# Mutating a minibinder against MoaE

The target was MoaE, a molybdenum cofactor biosynthesis protein from Aggregatilinea.

Target sequence: MGRWVTEDPLLLDPLLLETEDDASGALIVFIGTVRNENDGRPVDGMTYEAHVSLAEKTLADLEAEVVAKFDVRVCRILHRIGALKLGEASVIIVVRGGHRAPAYDASRYAIDELKQRVPIWKEEHYIDGESRYLDGVPLRRKDEAKS

Its site included a helical face (L54, K57, T58, D61, Q116, R117), a neighbouring patch around E49, H51, P119 and W121, and a loop from D135 to L139.

Starting binder, 94 residues: GEELYEYRREVAGGEIFSLVFRRKPDPDKPDEAAEEAVRVIREKPGIDDDEAVHIAMRAVAGASDEGLRRFLERFIRKFPKVSALARYYLAQLR

Modelled complex:
Amino acid sequence: MGRWVTEDPLLLDPLLLETEDDASGALIVFIGTVRNENDGRPVDGMTYEAHVSLAEKTLADLEAEVVAKFDVRVCRILHRIGALKLGEASVIIVVRGGHRAPAYDASRYAIDELKQRVPIWKEEHYIDGESRYLDGVPLRRKDEAKS
Amino acid sequence: GEELYEYRREVAGGEIFSLVFRRKPDPDKPDEAAEEAVRVIREKPGIDDDEAVHIAMRAVAGASDEGLRRFLERFIRKFPKVSALARYYLAQLR
Repeated sequence: MGRWVTEDPLLLDPLLLETEDDASGALIVFIGTVRNENDGRPVDGMTYEAHVSLAEKTLADLEAEVVAKFDVRVCRILHRIGALKLGEASVIIVVRGGHRAPAYDASRYAIDELKQRVPIWKEEHYIDGESRYLDGVPLRRKDEAKS
Repeated sequence: GEELYEYRREVAGGEIFSLVFRRKPDPDKPDEAAEEAVRVIREKPGIDDDEAVHIAMRAVAGASDEGLRRFLERFIRKFPKVSALARYYLAQLR
């Protein structure tokens, strides 16, 4: 585990302190949290899995890309992996810049690109239905295997 | 009975795509895992290529960096035109 991926609970204050910047007049924070439902189905938790070495490299690359692409001064990303309970933060993205419009755009870009290219996967823990098999877990209904 | 392994991903617009493997891919056998991933992806029309790569990478999430590099190199050989994300990953591993 390193600067971008951790099994520990995410804390905002250390990231705000780490990224302090007197030249920035805008601070945008995105926090992704575990919800109690997905697509109307009740959820009681979530597991995040990663290829840690590659996730660290791709997150570092994304931070640098955001600063190069947008008129912002800081992009800091921290993602949690392992088992998370309802309400826990899975990701925090801190963006700092001189002005609010580029900072909003950068924050939106960072989370959208993270979801598309960073090798981190999630598995919702549904409490309804007959199956919770997701992401490499065996399926129960073998008749679907013949389709 | 026979076990199947489903790897799912929600894509833009809320649609769920999945790849279903007949055996759990073995991260220690990256060449075999890549061949199975290619077969599974070819059987799933309509999936975006980068989304398919992202899902397939989950199947080998436990691989070493070297194992993952071999997986990606074999995957790119089979999907040279549609492997933008796979090439990105490979560049990060070098």

The binder's N-terminus and first strand lay along the target loop, helix 2 met target W121, and helix 4 covered the helical face. All structures and binding effects here were predicted, and none were measured. Each candidate was compared with the reference, the best design up to that point. Residues below belong to the binder unless marked as the target's.

## The first strand and the helical contacts

The first candidate, E3D, was predicted to bind more tightly and became the reference. Aspartate kept the negative charge on a shorter side chain and rested against target P138, as glutamate had. Nearby, R8 gained contact with target Y133, but the contacts at position 3 itself did not explain the improvement.

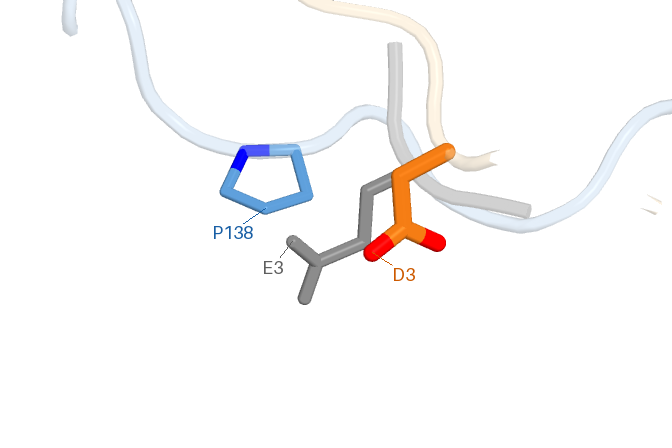
E3D beside target P138, with the old binder laid onto the new pose, the old side chain gray, the new one orange and the target blue. These views use one predicted model apiece and draw its polar contacts as dashes; a bond that most other predictions lack is treated as absent in the text.

Combining Y5S, A61S, L68E and Y89M was expected to hurt severely. No reliable binding arrangement emerged. In the reference, Y5 had lain against the target loop, A61 had made a backbone hydrogen bond to target H51, and L68 had touched target H51 and L54. Y89 had nestled among target L54, R117 and P119. Losing both aromatic rings while charging a nonpolar contact plausibly undermined the interface, though no single mutation could be blamed.

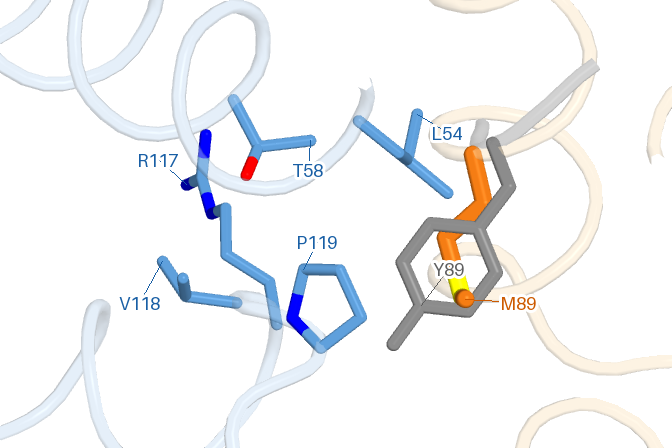
Y89M near target L54, R117 and P119, with the variant laid onto the earlier pose.

With Y5F alone, predicted binding was weaker. Tyrosine on the first strand had leaned on target G136 and P138, whereas phenylalanine found no lasting partner. The missing hydroxyl may have helped seat the ring, although it had shown no hydrogen bond to the target.

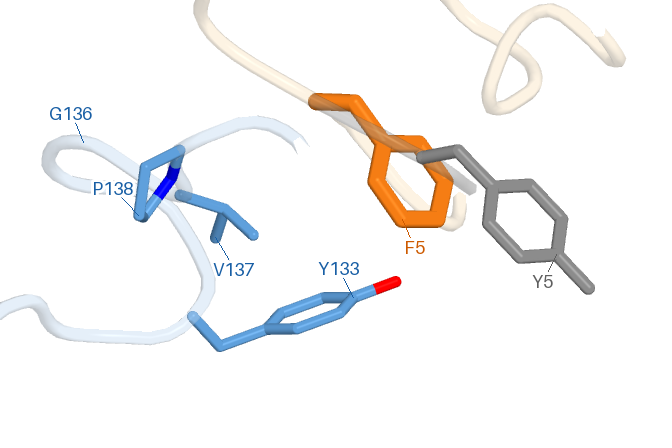
Y5F near target Y133, G136 and P138.

The helix 2 pair H54E and M57L was predicted to bind far more weakly. H54 had hydrogen-bonded to the backbone of target Q116 and, through its own backbone, to target W121; glutamate only grazed that tryptophan. L57 still met target W121 but lacked methionine's contacts with target H51. The salt bridge from R58 to target E49 also disappeared. A carboxylate may have been a poor neighbour for backbone carbonyls, but its effect was not isolated.

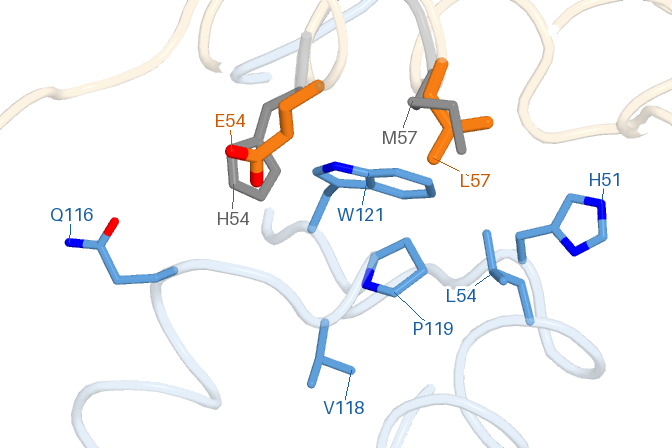
H54E and M57L near target H51, Q116 and W121.

Y5F together with E10P left predicted binding about the same, and the reference was kept. Proline removed a negative charge near target E124 and touched target Y126. The binder shifted, however: D3 left target P138, and L4 lost its packing and backbone hydrogen bond with target L139. Since Y5F alone had been unfavourable, E10P apparently compensated for it.

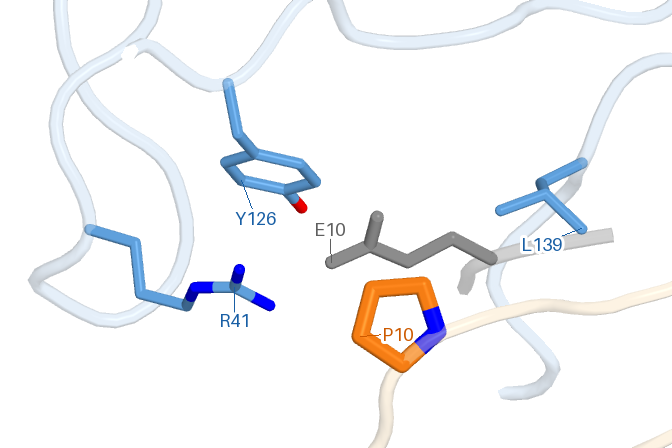
E10P near target R41, Y126 and L139, with the old binder laid onto the new pose.

A candidate carrying H54M, M57W, V60A and Y88S was predicted to bind much more weakly. It could not be placed on the target with confidence. The original helix 2 residues had hydrogen-bonded with target H51, Q116 and W121, while Y88 had spanned target T58, D61 and R117. Crowding by tryptophan or a gap left by serine were both possible causes.

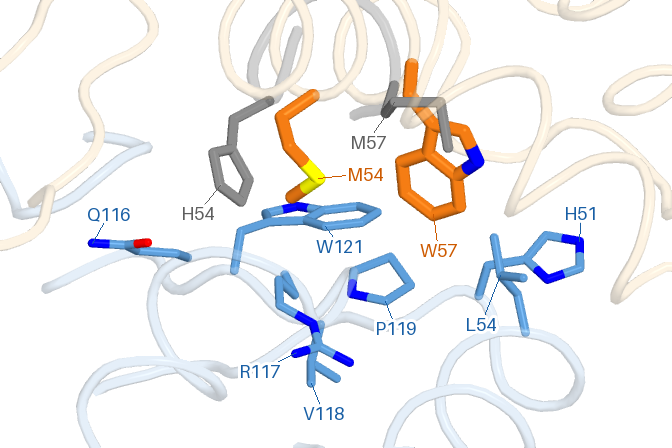
H54M and M57W near target H51, Q116 and W121.

## The chain ends

D3H, in the N-terminal loop, was expected to hurt. Histidine did not hold aspartate's contact with target P138, and both Y5 against target G136 and R8 against target Y133 came away. Replacing the small acid with a ring seemed to loosen the adjoining strand.

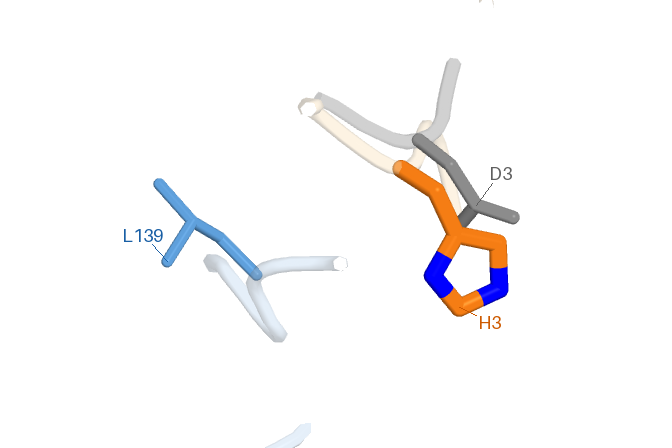
D3H near target L139, with the old binder laid onto the new pose.

Pairing E10F with L93E gave far weaker predicted binding. Near the C-terminus, E93 kept leucine's contact with target L54 and added a salt bridge to target K57. F10 removed the like-charge pairing with target E124 but found nothing to settle against, and Y7 lost target D135 and G136. More favourable charge pairing was not enough, perhaps because the strand fitted less well.

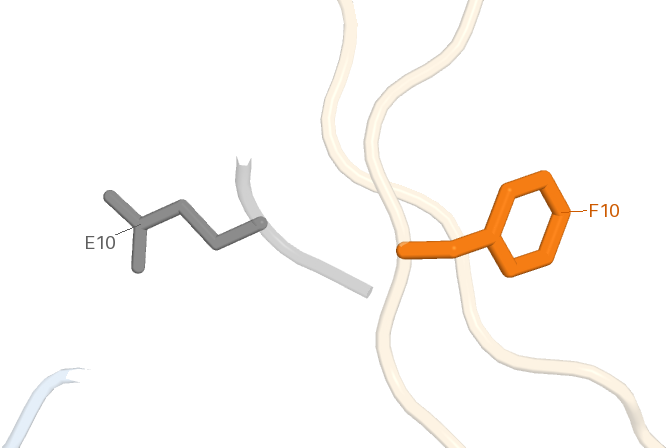
E10F, with the old binder laid onto the new pose and no target residue close enough to draw.

## Helix 2, its following loop and helix 4

The combination D49E, H54R, A61M and Q92H was predicted to bind more tightly, and all four mutations joined E3D in the reference. Where A61 had offered a backbone hydrogen bond to target H51, methionine spread across target E49, A50, H51 and W121. R54 kept the bond to the backbone of target Q116 and also packed against that residue. H92 retained contact with target D61 and exchanged target T58 for target K57, adding a backbone hydrogen bond. Position 49 had no stable target contact before or after. A flexible, nonpolar methionine filling space beside aromatic rings was an appealing explanation, but no candidate tested it alone.

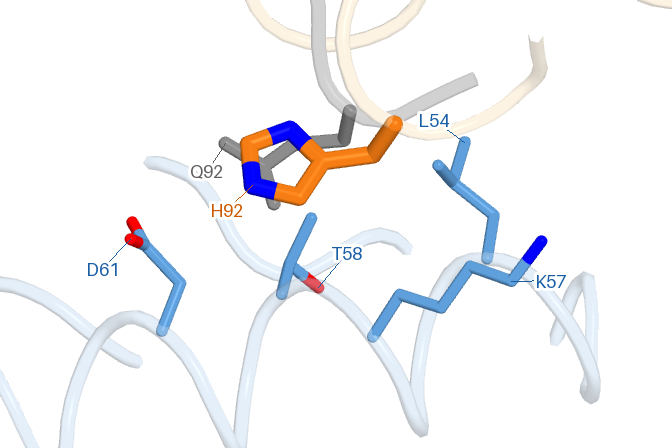
Q92H near target L54, K57, T58 and D61.

On helix 4, L85D was expected to hurt greatly. Leucine had rested on target R117; aspartate lost that contact and formed no salt bridge, while Y89 slipped off target P119. This suggested that the arginine served here as a packing surface, so an opposite charge was no substitute for nonpolar bulk.

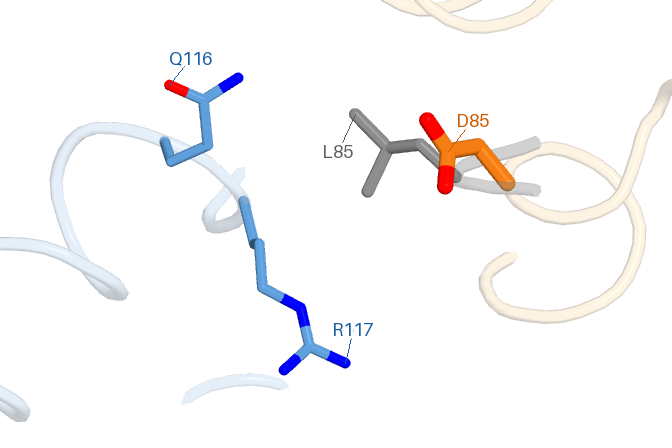
L85D near target Q116 and R117.

The R58K and L85F candidate was predicted to bind far more weakly. Lysine traded arginine's salt bridge with target D135 for bridges to target E49 and E123, and F85 still touched target R117. However, Y89 lost its packing against target R117 and P119, as did M57 against target H51. The larger ring at 85 may have displaced Y89 one helical turn away, though the lysine could also have contributed.

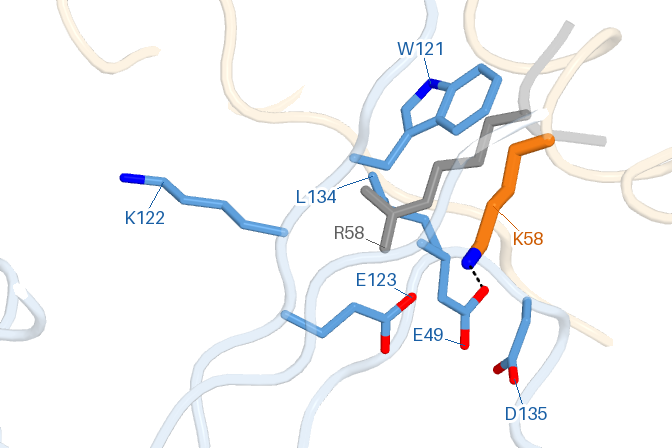
R58K near target E49, W121, E123 and D135.

G62K, in the loop after helix 2, weakened predicted binding. Glycine had only brushed target H51, and lysine made no persistent contact. A63 gained a backbone hydrogen bond to that histidine, but M57 lost both its bond and its packing there. Glycine's backbone freedom may have helped the loop fit.

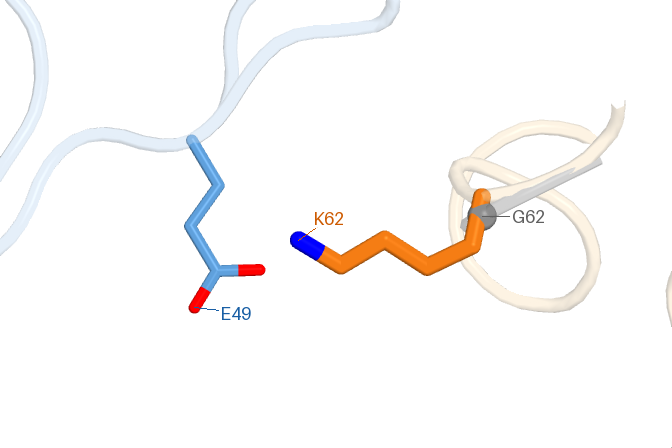
G62K near target E49.

Y89L was expected to hurt. Leucine preserved contact with target L54 but lost tyrosine's packing against target R117 and P119, along with its hydrogen bond to that arginine's backbone. Hydrophobicity alone appeared insufficient at this helix 4 position, where tyrosine supplied both reach and a polar tip.

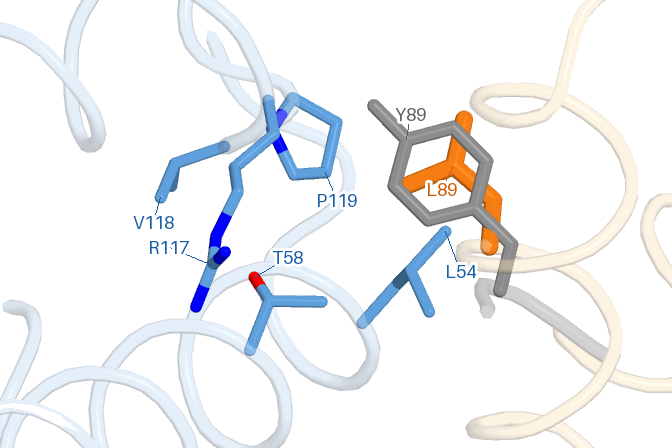
Y89L near target L54, R117 and P119.

With V60I and L85G, the design was predicted to bind more weakly. Isoleucine, like valine, scarcely reached target H51, while glycine gave up the contact with target R117. Lost packing and glycine's low helix propensity made position 85 the likelier cause, although the mutations were not separated.

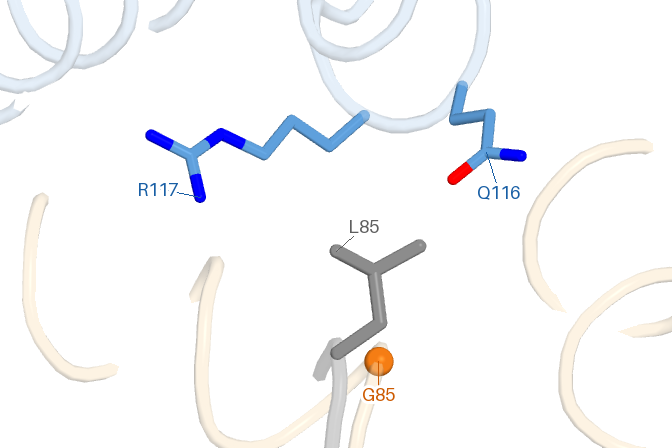
L85G near target Q116 and R117.

## The N-terminal loop and helix 1

D3E with V40A was expected to help, and this candidate became the reference. By then D3 had only skimmed target L139, and the restored glutamate packed against target P138. Neither residue at position 40, in helix 1, steadily touched the target. R54 gained a backbone hydrogen bond to target W121, and Y88 a hydrogen bond to target R117, but both had also appeared with the unfavourable Y89L. Because E3D had helped earlier, either the preference at position 3 depended on context or V40A supplied the gain indirectly.

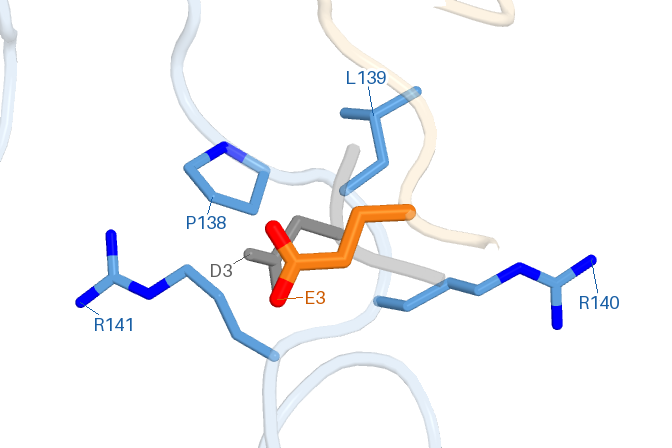
D3E near target P138, L139, R140 and R141.

## What the target favoured

That design was the best overall, with a confidently modelled interface, and was predicted to bind far more tightly than the start. It carried V40A, D49E, H54R, A61M and Q92H, with position 3 back at glutamate.

Final sequence: GEELYEYRREVAGGEIFSLVFRRKPDPDKPDEAAEEAVRAIREKPGIDEDEAVRIAMRAVMGASDEGLRRFLERFIRKFPKVSALARYYLAHLR

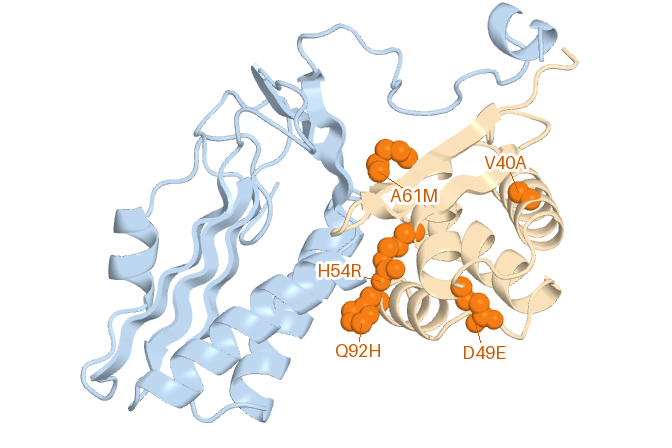
The final complex, with the target pale blue, the binder pale orange and side chains differing from the start as orange spheres.

On helix 4, the predictions favoured leucine at 85 against target R117 and tyrosine at 89 reaching from target L54 to the arginine's backbone. Along the target loop, they favoured tyrosine at 5 and an acid over histidine at 3. Support for other positions came only from combined mutations: Y88 and H92 beside target D61, R54 at target Q116, and M57, R58 and M61 around target W121.

The predictions argued against shortening Y89, putting an acid at 85, replacing G62 with lysine, or removing the Y5 hydroxyl on its own. Candidates with glutamate at 54, 68 or 93 also fared poorly, though always alongside other mutations. Overall, close nonpolar and aromatic packing supported by backbone hydrogen bonds was favoured, and new salt bridges did not rescue candidates that lost such packing.